# Shaping a minibinder against the C2 domain of DOCK8

A protein surface that mixes nonpolar side chains with polar loops poses a double problem: a binder must cover the former while replacing the hydrogen bonds that the latter make with water. Here, such a surface belongs to the C2 DOCK-type domain of human dedicator of cytokinesis protein 8 (DOCK8), and the binder has 67 residues.

Target sequence: RNLLYVYPQRLNFVNKLASARNITIKIQFMCGEDASNAMPVIFGKSSGPEFLQEVYTAVTYHNKSPDFYEEVKIKLPAKLTVNHHLLFTFYHISCQQKQGASVETLLGYSWLPILLNERLQTGSYCLPVALEKLPPNYSMHSAEKVPLQNPPIKWAEGHKGVFNIEVQAV

Starting binder: GDDDGDDDRRRRNRRRLIRVLREELGVSRDRVRDFVQTVDIDEFLLLYRIRRERGSRVDFDDAYENR

This is the structural model for those sequences.
């Protein structure tokens, strides 16, 4: 097993945060939970660096339920551990009126552990989306079953799955 | 003043959008006029720039339908 293919598919935000929004997803293969833990293992385009630490889906335009039609190819490390996970960061893109403001507004996060209960996580998933900063050790659990936090994680759609992906290992 | 600067920016961005639609996206004159009158020009130009920087295509028919 040398390669992982990740296919972001439909995102179904029904809350007002994603209403008529311009959405892009940052995709990272992590080993650990800090920003410095994004591994440079995502295959780049032929005209750029061979490996990337992150990629973004194309920005959607005024679409509340976008389908991303993306394929992300990842070189798997020789040994998978419980610290390895996919991280999806959702942004809304808009013109900001304030000086120095970023055009990206964080909408939330979703994740998938690569190795969970000693099993490689492949197949189809419909992941929930956390609206705010992720708690420590989030990556040790599936997003569906992360332990109750203090304060609790705020979930889009009450913890319902809203983000469809497919993951294939080759 | 600020009002004069805003009017100049709006005219420049309108002209830039027209150029993008006509010259880069090949949109007919009638559709350009309708799109420019109904779209948030600053927003569209921002999204166009981001898509171009990331190597993504812009689908005008989709943008027109969703404006």
């Amino acid at each position: 097993r040398n390669l992982l293919y990740v296919y972001p598919q439909r995102l179904n935000f029904v809350n007002k945060l994603a209403s008529a929004r311009n959405i892009t997803i940052k995709i990272q293969f992590m080993c650990g939970e800090d920003a410095s833990n994004a591994m440079p293992v995502i295959f780049g385009k032929s005209s750029g660096p061979e490996f990337l630490q992150e990629v973004y889906t194309a920005v959607t335009y005024h679409n509340k339920s976008p389908d991303f039609y993306e394929e992300v190819k990842i070189k798997l490390p020789a040994k998978l551990t419980v610290n390895h996970h996919l991280l999806f960061t959702f942004y809304h893109i808009s013109c900001q009126q304030k000086q120095g403001a970023s055009v990206e507004t964080l909408l939330g996060y979703s994740w998938l552990p690569i190795l969970l209960n000693e099993r490689l996580q492949t197949g189809s998933y419909c992941l929930p989306v956390a609206l705010e900063k992720l708690p420590p050790n989030y990556s040790m659990h599936s997003a569906e079953k992360v332990p109750l936090q203090n304060p609790p994680i705020k979930w889009a759609e009450g913890h319902k799955g809203v983000f469809n992906i497919e993951v294939q290992a080759v | 003043g600020d009002d004069d600067g805003d009017d100049d920016r709006r005219r420049r961005n309108r002209r830039r959008l027209i150029r993008v639609l006509r010259e880069e996206l090949g949109v007919s004159r009638d559709r350009v006029r309708d799109f420019v009158q109904t779209v948030d020009i600053d927003e569209f130009l921002l999204l166009y720039r981001i898509r171009r920087e990331r190597g993504s295509r812009v689908d005008f028919d989709d943008a027109y339908e969703n404006r």

All structures and binding outcomes are computational predictions, not measurements. Each variant mutates the working design, the best binder so far, and is carried forward only where stated. DOCK8 residues are labelled as the target's; all others are the binder's.

## 1. p.Arg11Ile/p.Arg14Ile

Both arginines lie in helix 1, without steady target contact. The pair makes little difference to predicted binding. Neither isoleucine engages the target, and new contacts from Arg9 and Asp42 to target Gln97 bring no evident benefit.

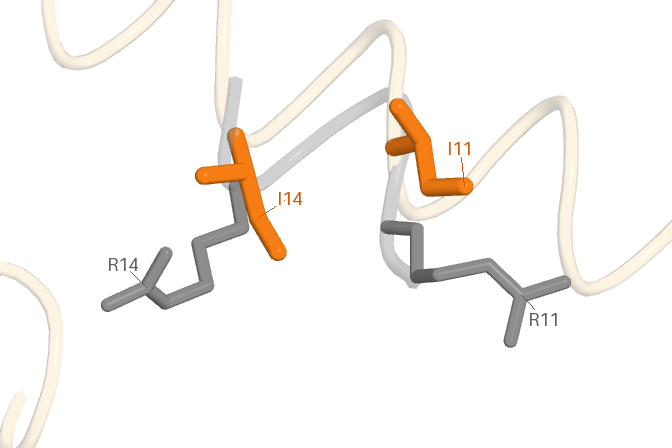
The p.Arg11Ile/p.Arg14Ile sites, with old side chains gray and new ones orange; target residues, elsewhere blue, are too distant to appear. Dashes in these pictures mark polar contacts in a single prediction; a bond that most other predictions lack is treated as absent in the text.

## 2. p.Ser56Val

Loop residue Ser56 grazes target Ala58. Predicted binding is greatly weakened relative to the working design. No reliable pose emerges; the β-branched valine may distort the loop.

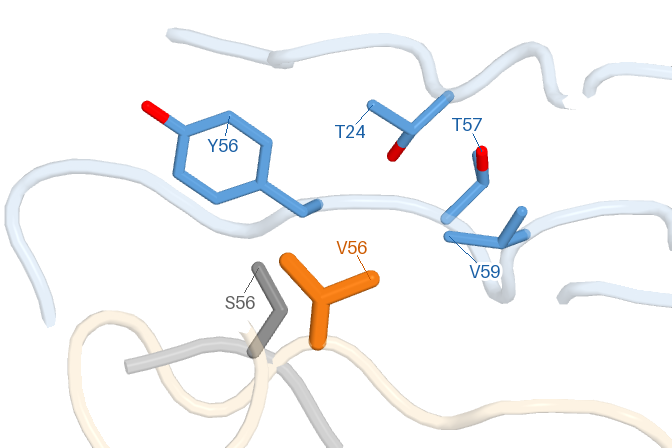
Mutation p.Ser56Val near target Thr24, Tyr56, Thr57 and Val59, with the old binder overlaid on the new pose.

## 3. p.Val39Leu/p.Ala63Trp

Loop residue Val39 brushes target Tyr61, against which Ala63 of helix 4 rests. Modelled binding stays roughly level. Both replacements keep those relationships, suggesting that their added bulk finds little further purchase.

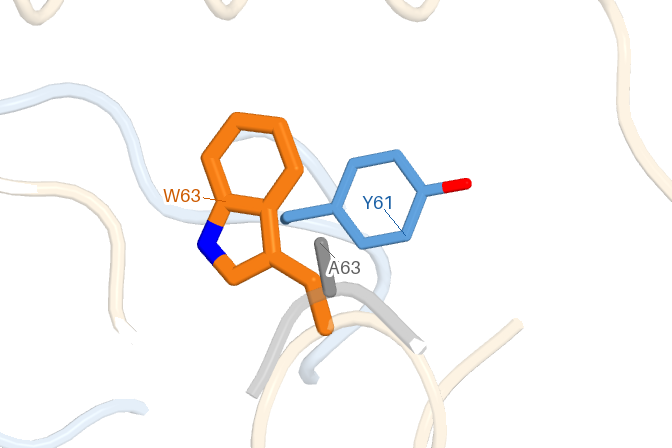
Mutation p.Ala63Trp beside target Tyr61.

## 4. p.Val58Phe

Loop residue Val58 has no lasting target contact. With phenylalanine, the interface is expected to become slightly stronger, and the mutation is kept. Phe58 also lacks a steady partner, while Asn66 settles against target His62, so any benefit is probably indirect.

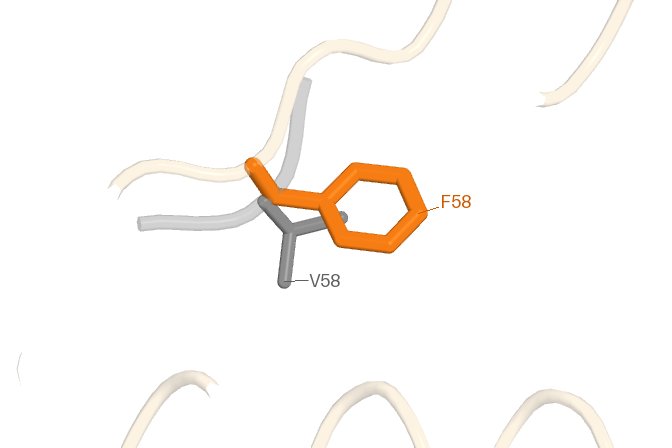
Mutation p.Val58Phe, with no target residue near enough to draw.

## 5. p.Phe35Ile/p.Ile50Leu

Phe35 in helix 2 skims target Tyr61, and Ile50 in helix 3 meets target Val59. The model suggests that the pair leaves affinity far lower. The binder cannot be placed confidently. Both positions remain hydrophobic, which hints that shape matters at one or both.

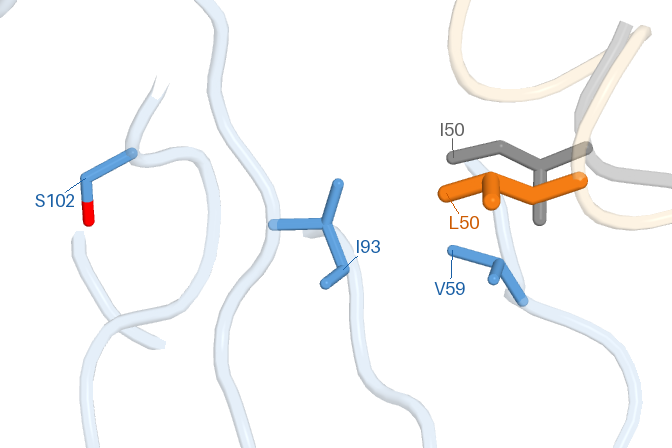
Mutation p.Ile50Leu among target Val59, Ile93 and Ser102.

## 6. p.Arg22Leu/p.Ala63Phe

Arg22 in helix 1 lacks steady target contact; Ala63 touches target Tyr61. The pair is predicted to hinder recognition severely. Phe63 still meets that tyrosine, but Phe44 loses it, and Arg54 loses its hydrogen bond to the target Thr57 backbone. Since tryptophan is tolerated in variant 3, bulk at position 63 is an insufficient explanation, and losing Arg22 may contribute.

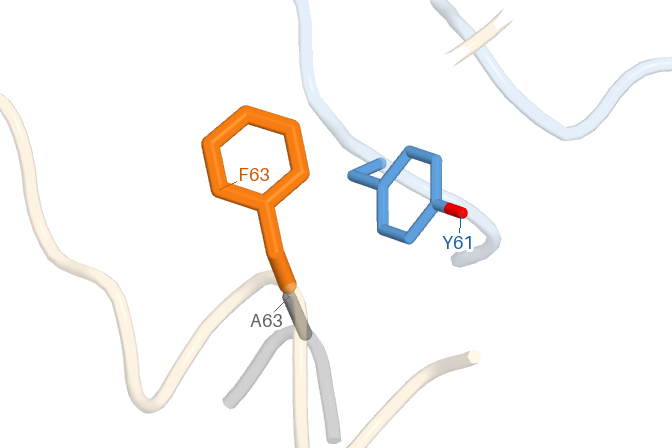
Mutation p.Ala63Phe beside target Tyr61.

## 7. p.Ser56Asn/p.Glu65Arg

Ser56 lightly touches target Ala58, while Glu65 in helix 4 has no stable target partner. The pair helps predicted binding and joins the working design. Asn56 sits more fully against that alanine, Arg65 remains unengaged, and Asn66 gains a hydrogen bond to the target Tyr61 backbone. A better loop fit is plausible, although the mutations are not separated here.

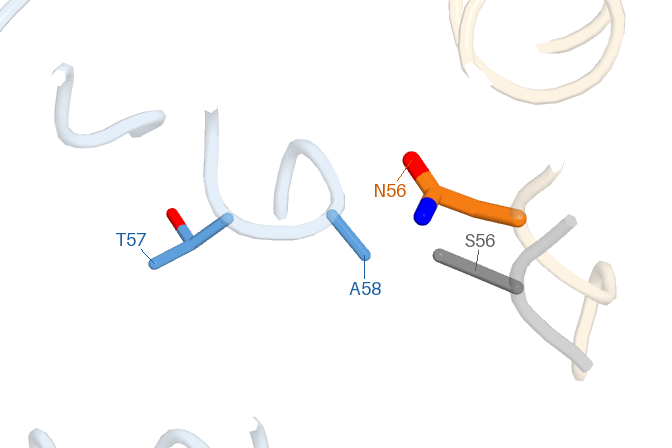
Mutation p.Ser56Asn beside target Thr57 and Ala58.

## 8. p.Val20Phe/p.Leu46Ala

Val20 in helix 1 makes no persistent target contact; Leu46 in helix 3 leans on target Cys95. Computed binding is weakened. Ala46 meets target Gly100 instead, and Ala63 loses target Tyr61. Phe20 stays outside the interface but might disturb helix packing; either mutation could be responsible.

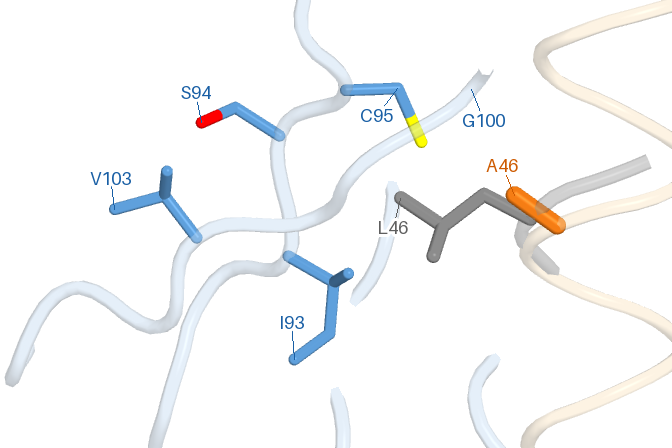
Mutation p.Leu46Ala among target Ile93, Ser94, Cys95, Gly100 and Val103.

## 9. p.Asn56Ala

Asn56 rests against target Ala58. With alanine, predicted binding is probably down. That contact becomes marginal, and Asn66 loses its bond to the target Tyr61 backbone, although other contacts form. This tentatively supports a contribution from asparagine in variant 7.

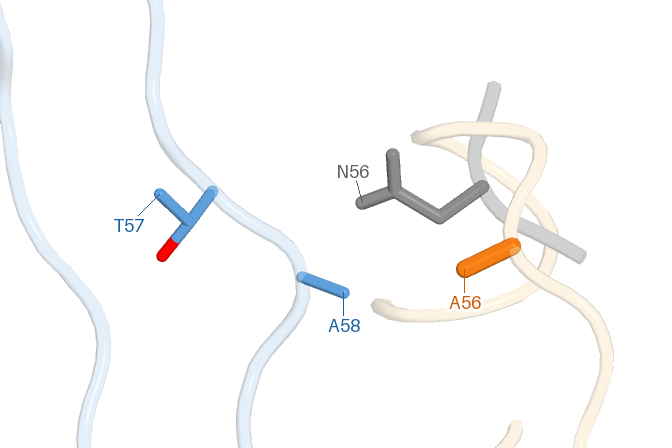
Mutation p.Asn56Ala beside target Thr57 and Ala58.

## 10. p.Leu47Thr/p.Arg67Val

Leu47 in helix 3 nestles among target Asn22, Val59, Tyr61 and Ile93; terminal Arg67 grazes target Tyr61 and His62. The interface is expected to become much weaker. Thr47 retains only target Asn22 and Val59, and Val67 brushes only the histidine. The shorter, polar threonine likely underfills a largely nonpolar patch, though its effect is not isolated.

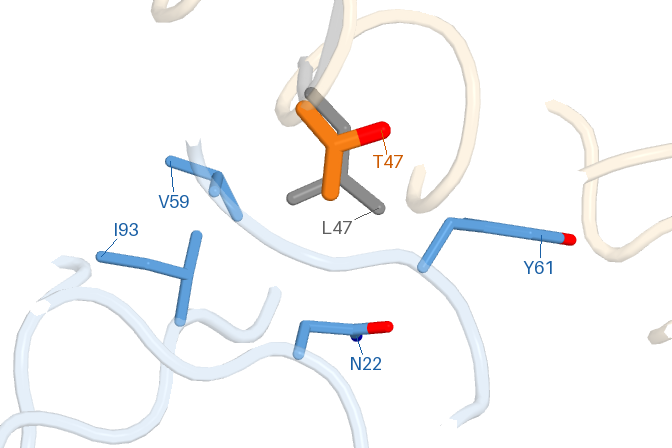
Mutation p.Leu47Thr among target Asn22, Val59, Tyr61 and Ile93.

## 11. p.Glu43Phe/p.Asn66Tyr

Glu43 in helix 3 hydrogen-bonds to target Asn22 and His62. Asn66 in helix 4 bonds to the target Tyr61 backbone and, through its own backbone, to target His62. Modelled affinity falls sharply, and no dependable pose remains. Bulky rings presumably cannot reproduce this polar network, but either mutation might suffice to break it.

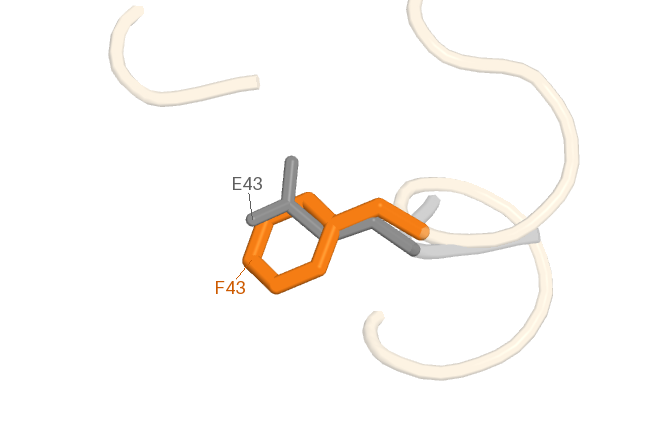
Mutation p.Glu43Phe, with the old binder overlaid on the new pose and no target residue within drawing range.

## 12. p.Val39Lys/p.Arg51Leu

Val39 skims target Tyr61, and Arg51 in helix 3 hydrogen-bonds to the target Val59 backbone. The model suggests that the pair greatly hinders recognition. Lys39 lies against target Tyr61 and Leu51 against target Val59 and Ile93, but the pose shifts, and Glu43 and Leu47 lose target Asn22. Leucine's inability to make a side-chain hydrogen bond is one possible cause.

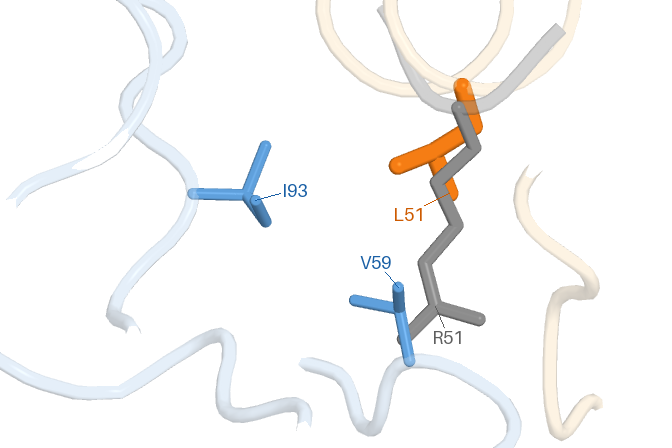
Mutation p.Arg51Leu near target Val59 and Ile93, with the old binder overlaid on the new pose.

## 13. p.Gly55Asp

Loop residue Gly55 just reaches target Lys45. Aspartate does not appreciably change predicted binding. It touches the lysine and hydrogen-bonds to it through the binder's backbone, gains perhaps offset by losing glycine's flexibility.

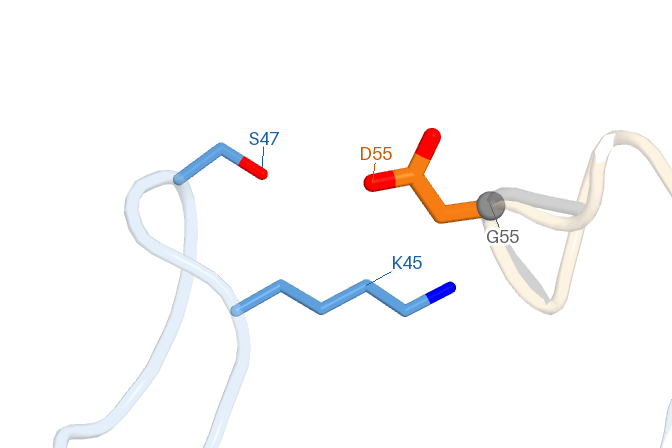
Mutation p.Gly55Asp beside target Lys45 and Ser47.

## 14. p.Leu46Ala/p.Arg51Asn

Leu46 contacts target Cys95, and Arg51 bonds to the target Val59 backbone. Predicted binding is improved, and both mutations are kept. Ala46 retains the cysteine contact, while Asn51 preserves the hydrogen bond and fits against target Ala58 and Val59. Asp40 and Asn56 gain hydrogen bonds to the target, although Arg54 and Asn66 lose others. Shorter side chains may seat helix 3 more closely; variant 8 cautions against crediting alanine alone.

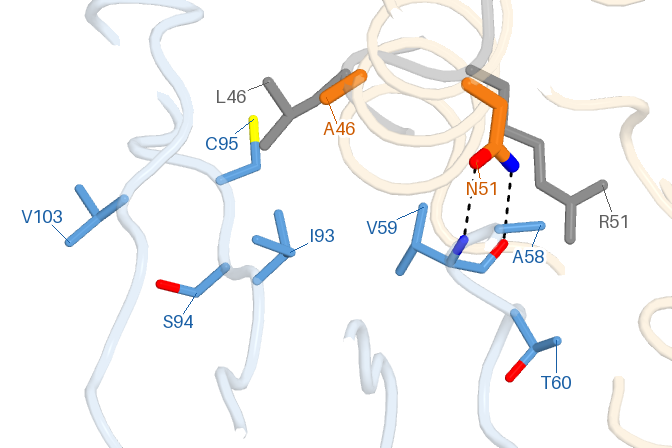
Mutations p.Leu46Ala/p.Arg51Asn among target residues including Ala58, Val59, Ile93 and Cys95.

## 15. p.Leu17Phe

Leu17 in helix 1 lacks lasting target contact. Computed binding is essentially flat. Phe17 is likewise unengaged, and new bonds from Arg9 to the backbone of target Gln97 and Lys98 may balance packing lost by Phe44 and Asn66.

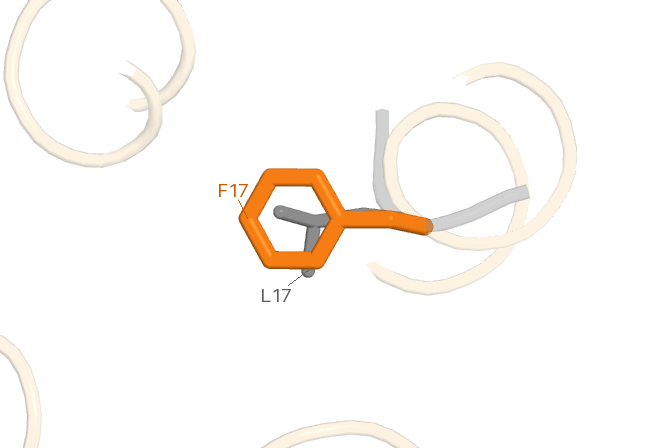
Mutation p.Leu17Phe, with no target residue close enough to show.

## 16. p.Leu47Met/p.Asn56Leu

Leu47 contacts target Asn22, Val59, Tyr61 and Ile93; Asn56 touches target Ala58 and bonds to the target Tyr56 backbone. The interface is expected to become slightly weaker. Met47 loses target Tyr61, and Leu56 loses the hydrogen bond. Both keep their other contacts, which may limit the cost.

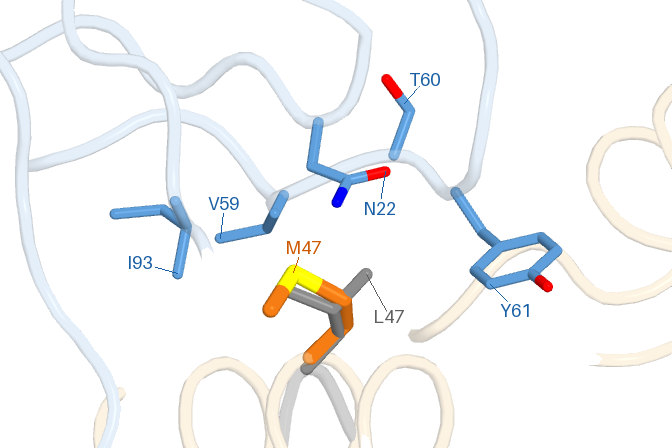
Mutation p.Leu47Met among target Asn22, Val59, Thr60, Tyr61 and Ile93.

## 17. p.Asn13Gln/p.Asp62Glu

Asn13 in helix 1 has no steady target partner; Asp62 in helix 4 touches and hydrogen-bonds to target Asn63. The model leaves affinity about where it was. Gln13 stays unengaged, while Glu62 keeps the bond and rests on target Thr60, suggesting room for a longer acid.

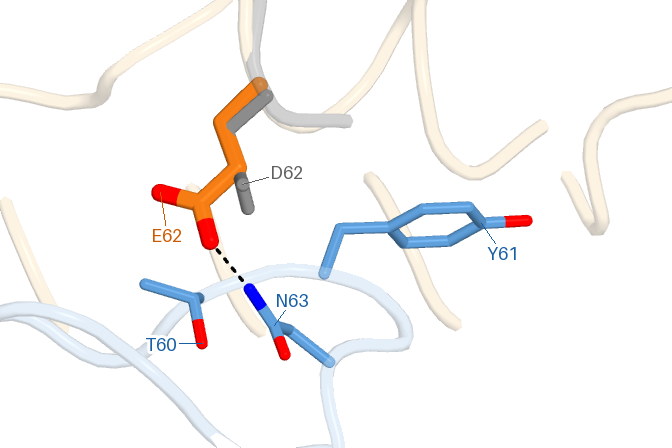
Mutation p.Asp62Glu near target Thr60, Tyr61 and Asn63.

## What the target asks of a binder

The best design is variant 14, which carries p.Leu46Ala/p.Arg51Asn/p.Ser56Asn/p.Val58Phe/p.Glu65Arg. It is predicted to bind far better than the starting binder, with a confidently modelled interface.

Final binder: GDDDGDDDRRRRNRRRLIRVLREELGVSRDRVRDFVQTVDIDEFLALYRINRERGNRFDFDDAYRNR

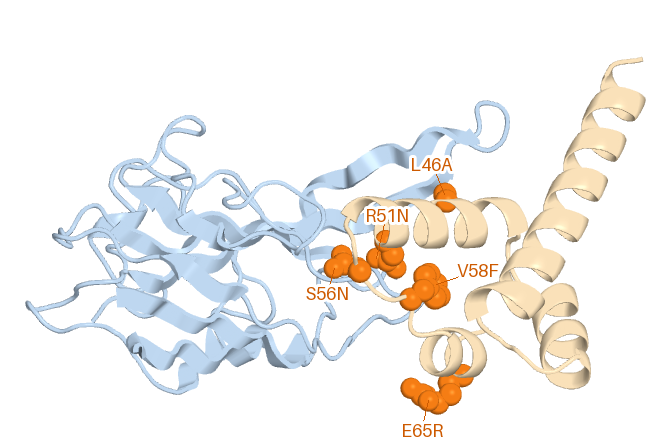
The final complex, with the target pale blue, the binder pale orange and side chains that differ from the start as orange spheres.

The predictions favor a nonpolar center on helix 3. Leu47 spans target Val59, Tyr61 and Ile93, while Val39, Phe44 and Ala63 also gather around that tyrosine. Polar contacts surround this center: Glu43 bonds to target Asn22 and His62, Arg54 forms a salt bridge with target Glu104, and Asp62 and Asn66 engage the target loop from Tyr61 to Asn63.

They also favor compact hydrogen-bonding side chains facing the target backbone, namely asparagine at 51 and 56, with alanine at 46 accompanying Asn51. Phenylalanine at 58 adds a little, whereas no variant altering helix 1 offers a gain. Valine at 56 is clearly disfavored. Paired mutations argue, less specifically, against a small polar residue at 47, leucine at 51, aromatic rings at 43 and 66, and reshaping Phe35 and Ile50 together.